The surface covered by this minibinder lay on 3-dehydroquinate dehydratase from a Marinimicrobia bacterium. It comprised a loop, a short strand and neighbouring helices, with exposed hydrophobic side chains among polar and charged ones.

Target sequence: MKILIIHGPNLNLFGLWSAKQNKKITINKINSSIRKHTNNKNLSIKIIQTHNETKIVSYIQNNRNKIDGIIITPGPWQYSGYILSELLDLVNIPFITITYKVREHIKLLNGFENLVDDDLIRAYKDAIDLMLKNINTNEAK

Starting binder: SKEEMKEHLEAHLEHTMGQIEKNRRFYNNRYERYERDKGSPIGEDLAFLLSRQAANIADIIEQAAEIIRLLAALAS

The two are predicted to dock like this:
Amino acid sequence: MKILIIHGPNLNLFGLWSAKQNKKITINKINSSIRKHTNNKNLSIKIIQTHNETKIVSYIQNNRNKIDGIIITPGPWQYSGYILSELLDLVNIPFITITYKVREHIKLLNGFENLVDDDLIRAYKDAIDLMLKNINTNEAK
Amino acid sequence: SKEEMKEHLEAHLEHTMGQIEKNRRFYNNRYERYERDKGSPIGEDLAFLLSRQAANIADIIEQAAEIIRLLAALAS
Repeated sequence: MKILIIHGPNLNLFGLWSAKQNKKITINKINSSIRKHTNNKNLSIKIIQTHNETKIVSYIQNNRNKIDGIIITPGPWQYSGYILSELLDLVNIPFITITYKVREHIKLLNGFENLVDDDLIRAYKDAIDLMLKNINTNEAK
Repeated sequence: SKEEMKEHLEAHLEHTMGQIEKNRRFYNNRYERYERDKGSPIGEDLAFLLSRQAANIADIIEQAAEIIRLLAALAS
């Protein structure tokens, strides 16, 4: 099983926001938590952080037959990610979105689960568990 | 322009309606599987996922309703 994890625009600077609240949670701590949570699972993960929508679109197109699920924190792409949204509709790869703290009222990306959480470490762990449950229930014939 | 905004909202509404339909088909396929596997651990997982999907589909429907309200406000 292979899960693609996408950290959208500005998530690499999450440490700036968390330090303002006397917490030092960085994207590196989030990624370490993801790897620890998946370490003993029969699961391959690929983590990409970028602000470049075209890079993600190209990666998904080139790897669409190798990816069993996508977990994405889109940030601003919920308002501007038209190409990515159309691609995700076309390739039928199941996906989950994560939104930090505040739910969007109108958004471009709607996965089979759409998580809103002020604890991103918890959000990614929950998304991984939901994705594994989805993949495992779809593998039976 | 007002006309450009209307066209944009209409395109977004069509997109959102497509997402509702895709999620409804996914739900229905999963429900058929649930009926075959209920009473097993896989059936319990399917029931859990179905409950969450119902809430998710309701949220997407609310997004479409908001776009419709914006279109109505634009027309006035």

All structures and binding outcomes here were predicted, and none is an experimental finding. Each design applied replacements to the running best, initially the starting binder. Residues numbered up to 76 below belong to the binder, and higher numbers to the target.

## Design 1

When His8Ile/His12Glu was applied, predicted binding went down sharply. Ile8 lost the histidine's hydrogen bond and packing with target Tyr82. His12 had rested against target Ile106 and Leu108 and hydrogen-bonded to the Lys107 backbone, whereas Glu12 only grazed Ile106. A carboxylate probably suited this hydrophobic patch poorly, though either replacement could have contributed.

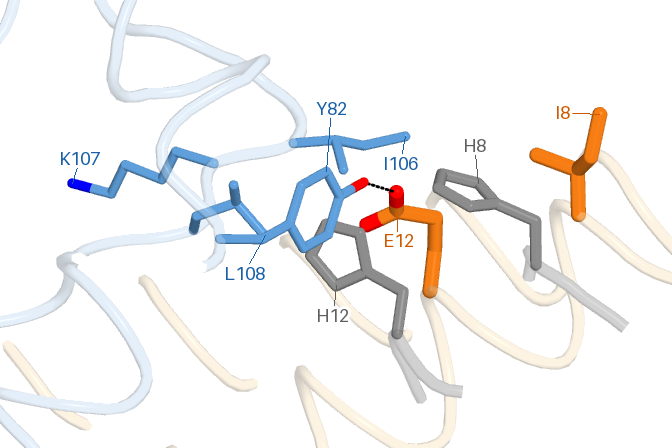
His8Ile/His12Glu near target Tyr82, Ile106, Lys107 and Leu108, with old side chains gray, new ones orange and target residues blue. These views use one predicted model apiece and draw its polar contacts as dashes; the text counts only contacts that most of the models share.

## Design 2

Modelled binding after His15Lys/Arg33Lys improved. His15 had hydrogen-bonded to target Ser85, Asp89 and the Leu108 backbone. Lys15 gave up the backbone bond, kept Ser85 and formed a salt bridge with Asp89. Position 33 exchanged a hydrogen bond to the target's Thr137 backbone for one to Asn138. Lysine is more reliably charged than histidine, which plausibly helped beside Asp89, but neither replacement was tested alone. Both were carried forward.

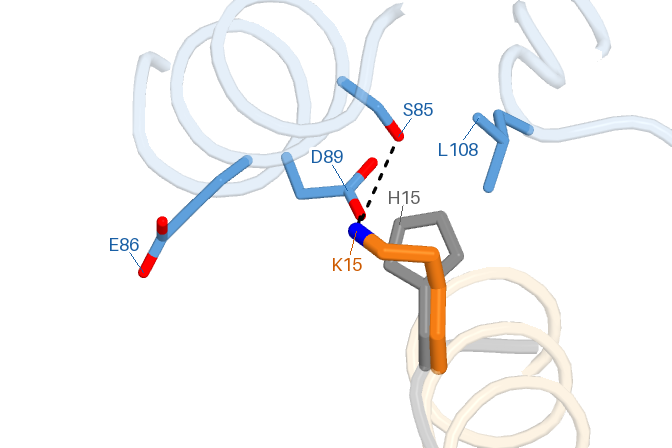
His15Lys beside target Ser85, Glu86, Asp89 and Leu108.

## Design 3

Put simply, Tyr31Arg/Ile42Thr was predicted to leave the binder sticking much as before. Neither side chain at position 31 engaged the target steadily. Thr42 settled against target Thr137, which isoleucine had only brushed, but the running best stayed unchanged.

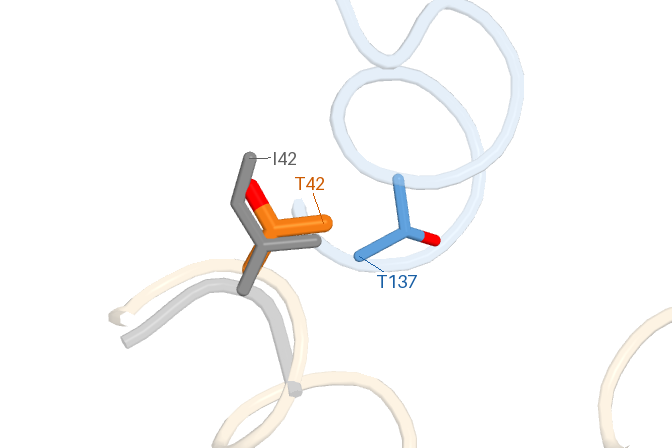
Ile42Thr beside target Thr137.

## Design 4

Against the running best, His12Trp/Ile67Val was far weaker in predicted binding. Trp12 lay against target Ile106, Lys107 and Leu108 but lacked histidine's hydrogen bond to the Lys107 backbone. Val67 still reached Ile106. A larger ring may have been a poor exchange for a well-placed polar bond.

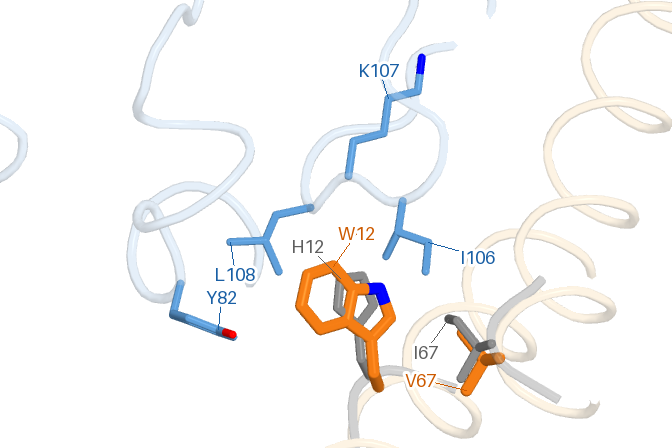
His12Trp/Ile67Val near target Tyr82, Ile106, Lys107 and Leu108.

## Design 5

Where Lys15Ile/Gln19Asn was made, computed affinity slipped. Ile15 traded the bonds to target Ser85 and Asp89 for nonpolar contact with Tyr82 and Leu108. The shorter Asn19 kept the Leu108 backbone bond but lost glutamine's hydrogen bonds to Asp89 and Asn110. The new packing apparently did not repay these polar losses.

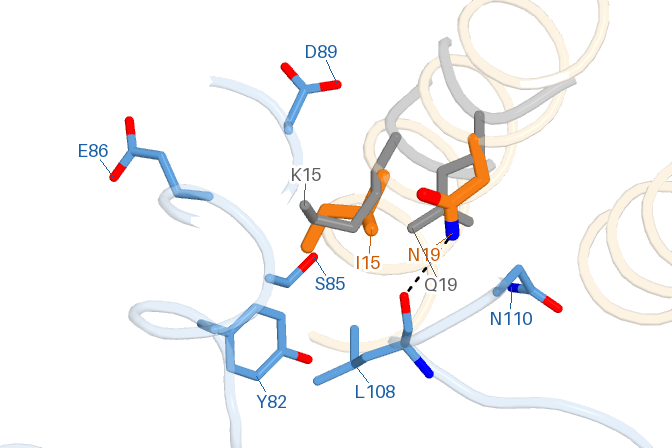
Lys15Ile/Gln19Asn among target Tyr82, Ser85, Asp89, Leu108 and Asn110.

## Design 6

When Lys15Arg/Arg52Met was applied, predicted binding fell steeply. The binder shifted, and Arg15 leaned on target Tyr82 instead of bonding to Ser85 and Asp89. Met52 retained contact with target Glu113 and Leu130 but could not form arginine's salt bridge to Glu113. Conserving the charge at position 15 had not conserved its partners.

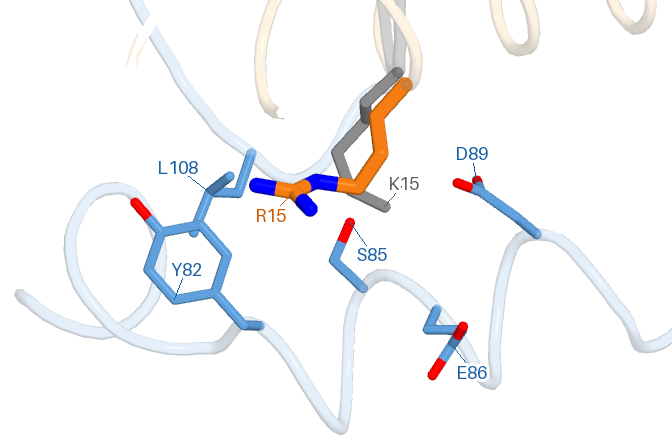
Lys15Arg near target Tyr82, Ser85 and Asp89.

## Design 7

Modelled binding after Ile42Glu/Phe48Met deteriorated greatly. Ile42 had skimmed target Thr137 and Phe48 had lain against Lys133, but the variant could not be placed reliably. Losing a flat ring against lysine's hydrocarbon stem was one possible cause, and adding a charge at position 42 another.

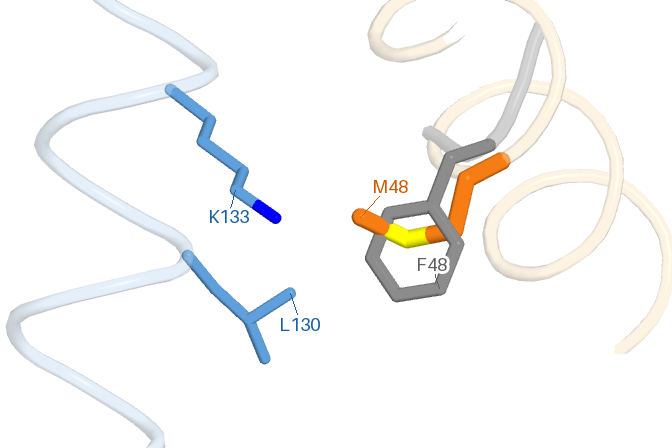
Phe48Met beside target Leu130 and Lys133.

## Design 8

Arg52Met/Ile60Tyr was predicted to make the binder stick far less tightly. No trustworthy arrangement of the complex emerged. Methionine removed the charge that had paired with target Glu113, while tyrosine may have crowded the spot where Ile60 had met target Asn110.

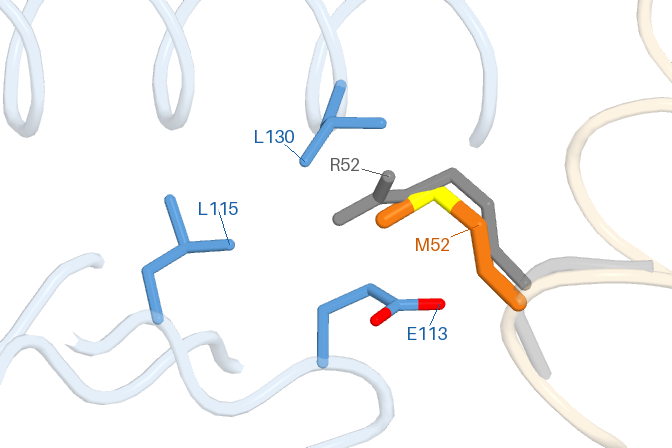
Arg52Met near target Glu113, Leu115 and Leu130.

## Design 9

Compared with the running best, Leu46Phe/Arg52Glu gave much weaker computed binding. The binding geometry was uncertain, but an acid in place of Arg52 would be expected to repel target Glu113. Phenylalanine also added bulk where Leu46 had touched target Thr137.

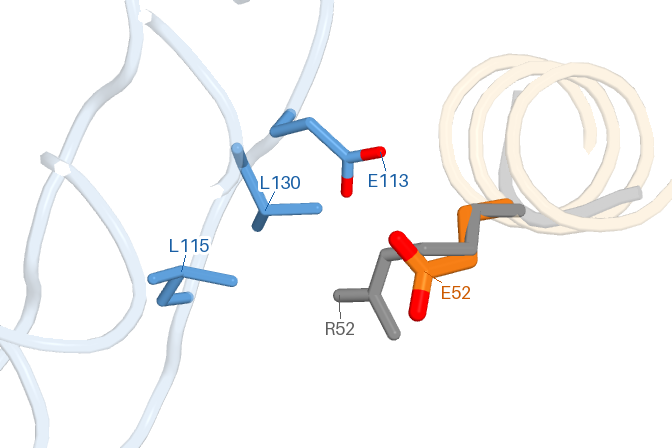
Arg52Glu laid onto the earlier design's pose, near target Glu113, Leu115 and Leu130.

## Design 10

With Gln19Arg/Ile67Ala, predicted affinity dropped sharply. Arg19 reached target Ser85 and kept the Leu108 backbone bond, but lost the hydrogen bonds to Asp89 and Asn110. Ala67 no longer held target Ile106. Binder His12 also lost its hold on Lys107 and Leu108, suggesting that the disturbance spread along the loop.

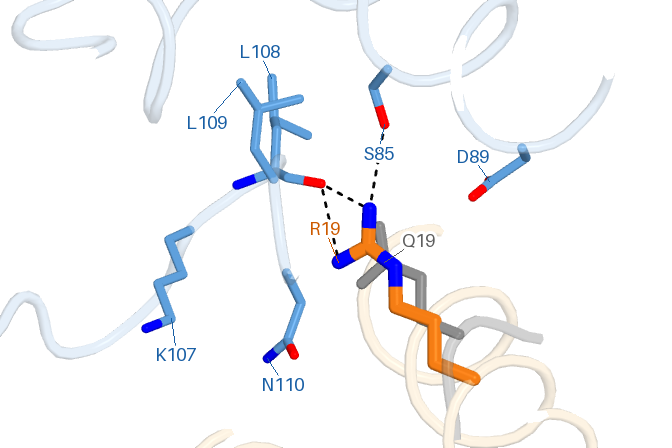
Gln19Arg among target Ser85, Asp89, Leu108 and Asn110.

## Design 11

When Lys33Leu/Ile42Thr was applied, predicted binding stayed roughly flat. Leu33 gave up lysine's hydrogen bond to target Asn138, while Thr42 gained closer contact with Thr137 and Ala140. This edge of the interface seemed tolerant, as in design 3, and the running best was retained.

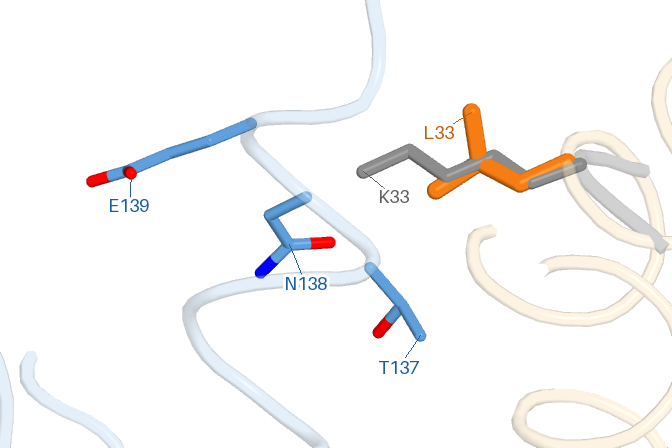
Lys33Leu beside target Thr137, Asn138 and Glu139.

## Design 12

Computed binding after Gln19Glu/Asp45Asn deteriorated severely. With no dependable placement, only the old contacts offered clues. Glu19 put a negative charge where glutamine had bonded to target Asp89, and Asn45 removed the charge paired with target Lys133. Both replacements nearly preserved shape, which pointed to electrostatics.

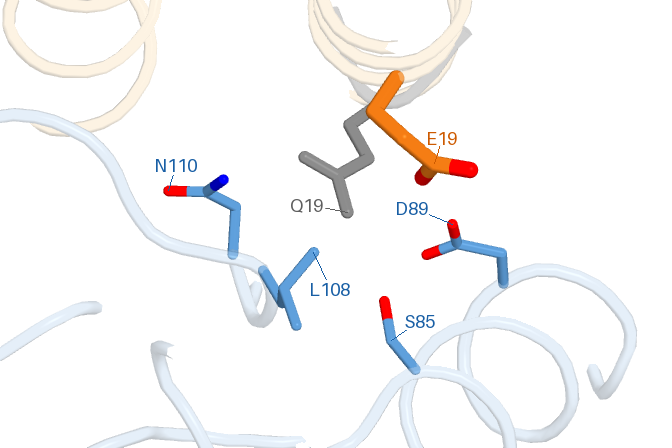
Gln19Glu overlaid on the earlier pose, with target Ser85, Asp89, Leu108 and Asn110.

## Design 13

In short, Asp45Arg/Arg52Tyr made the modelled binder stick much less tightly. Its position on the target was unresolved. The original side chains had formed salt bridges with target Lys133 and Glu113, respectively. Neither new one could do so, and Arg45 may have repelled the lysine.

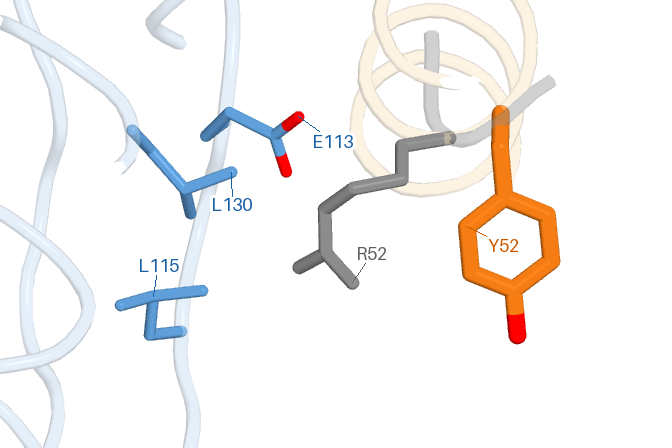
Arg52Tyr overlaid on the earlier pose, with target Glu113, Leu115 and Leu130.

## Design 14

Relative to the running best, Lys15Ser/Asp45Glu was predicted to bind far more weakly. The short Ser15 scarcely reached target Ser85 and Asp89, lysine's former partners, whereas Glu45 preserved the salt bridge to target Lys133. Position 15 was therefore the likelier source of the loss.

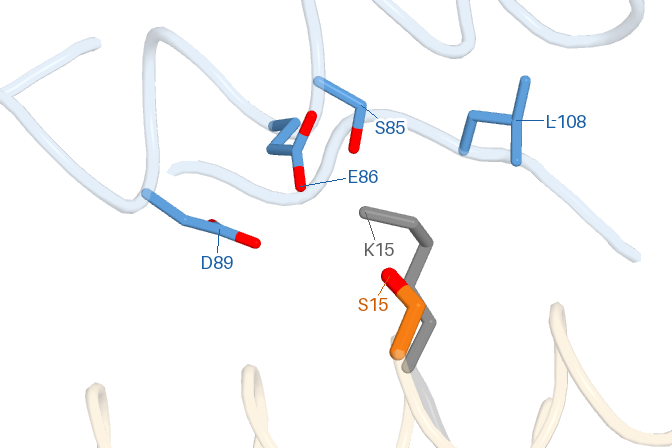
Lys15Ser near target Ser85, Glu86, Asp89 and Leu108.

## Design 15

Where Asn23Thr/Arg52Ile was made, expected affinity fell a long way. Position 23 lost only fleeting contact with the target loop. Ile52 still touched target Glu113 but lost both the salt bridge and the packing against Leu130. Every design lacking Arg52 had fared much worse, suggesting an important role, although each carried a second replacement.

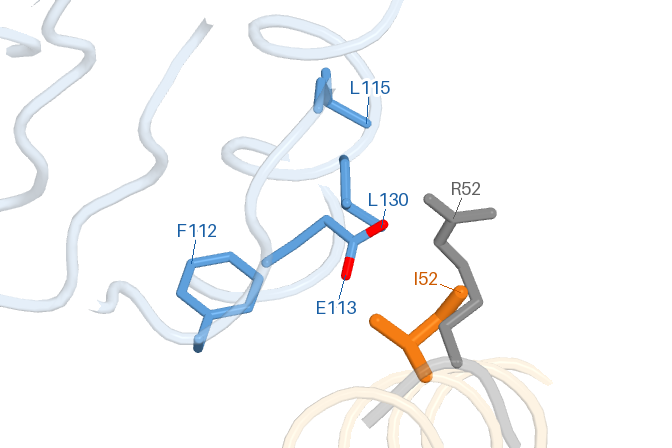
Arg52Ile among target Phe112, Glu113, Leu115 and Leu130.

## Design 16

When His12Tyr/Phe48Leu was applied, predicted binding went down heavily. No reliable complex was obtained. Tyrosine may have failed to reproduce the fit of His12 against target Ile106, Leu108 and the Lys107 backbone, while leucine removed the ring beside target Lys133.

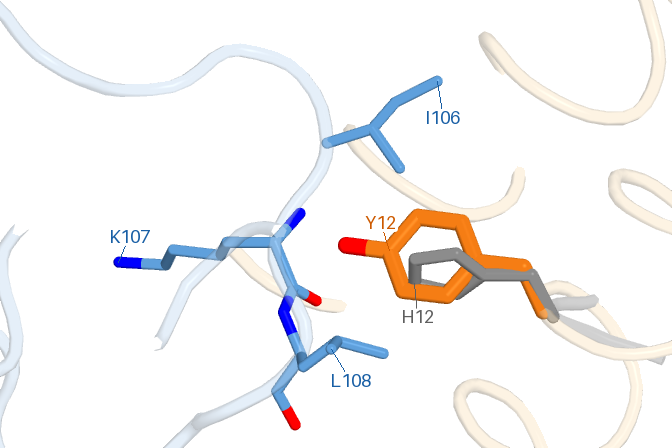
His12Tyr laid onto the earlier pose, beside target Ile106, Lys107 and Leu108.

## Design 17

Modelled binding after Phe26Leu/Gln53Asn improved. Leu26 kept phenylalanine's contact with target Phe112 but not with Pro94, and Asn53 lost glutamine's faint contact with Phe112 and Glu113. Binder Gln19 and Lys22 also lost hydrogen bonds to target Asp89. These contacts did not explain the gain. Both replacements were carried forward.

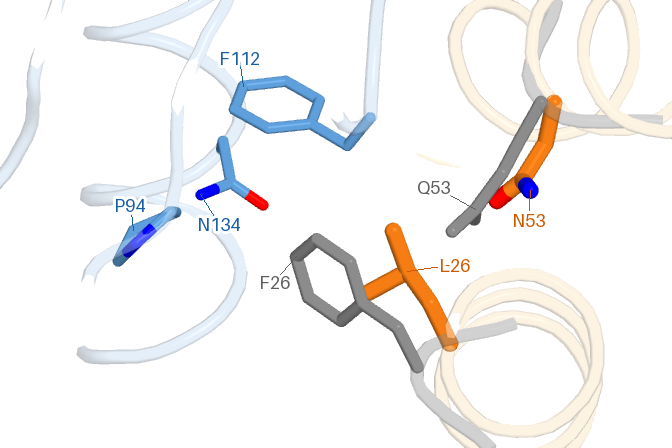
Phe26Leu/Gln53Asn near target Pro94, Phe112 and Asn134.

## Design 18

Put simply, His8Arg/Ala55Pro left the binder predicted to stick about as before. His8 no longer engaged the target steadily in the running best, and neither did Ala55 or either new side chain. Proline usually strains a helix, yet no clear penalty appeared. The pair was not kept.

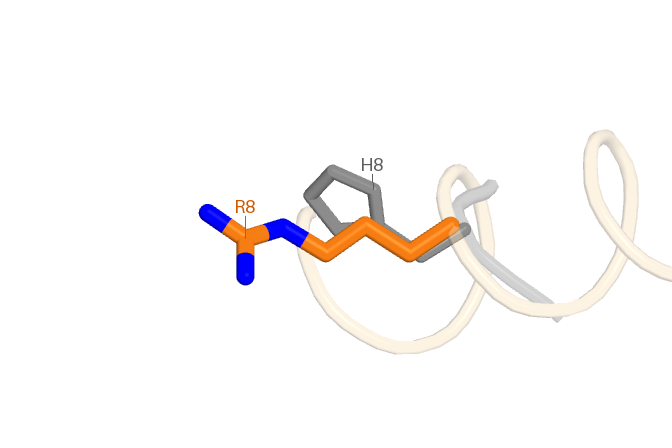
His8Arg, with no target residue close enough to be drawn.

## What the predictions favored

The best design overall was design 17, carrying His15Lys/Phe26Leu/Arg33Lys/Gln53Asn. Its predicted binding was far better than the starting binder's, and its interface was modelled with confidence.

Final binder: SKEEMKEHLEAHLEKTMGQIEKNRRLYNNRYEKYERDKGSPIGEDLAFLLSRNAANIADIIEQAAEIIRLLAALAS

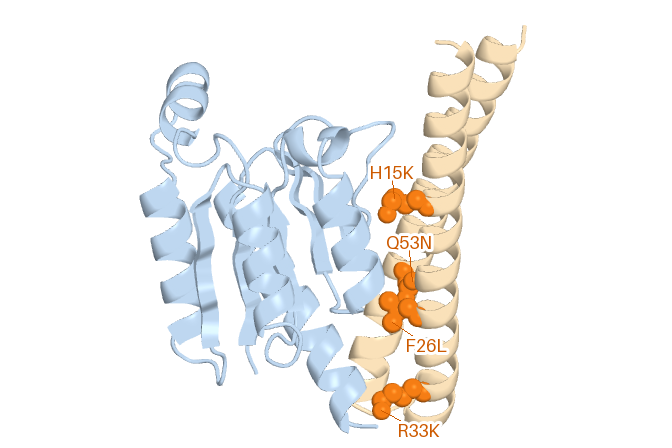
The final complex, with the target pale blue, the binder pale orange and side chains that differ from the start as orange spheres.

On the binder's first helix, the predictions favored well-fitted polar groups: histidine at 12 for the target's Lys107 backbone, lysine at 15 for Ser85 and Asp89, and glutamine at 19 for Asn110 and the Leu108 backbone. Leucine at 26 sufficed to cover target Phe112.

On the second helix, they favored complementary charges, with an acid at 45 facing target Lys133 and arginine at 52 facing Glu113. Hydrophobic Leu46, Phe48 and Leu49 lay along the target's last helix, while Ile60 and Ile67 met its loop. Binder Asn56 and Gln63 added hydrogen bonds but were never varied.

Binder positions 31, 33 and 55 tolerated the replacements tried, and 42 accepted threonine. Because replacements came in pairs, individual preferences remained inferences. The predictions argued against breaking the salt bridges, placing like charges together, putting an acid or a larger ring at 12, and changing the reach or charge of 15 and 19.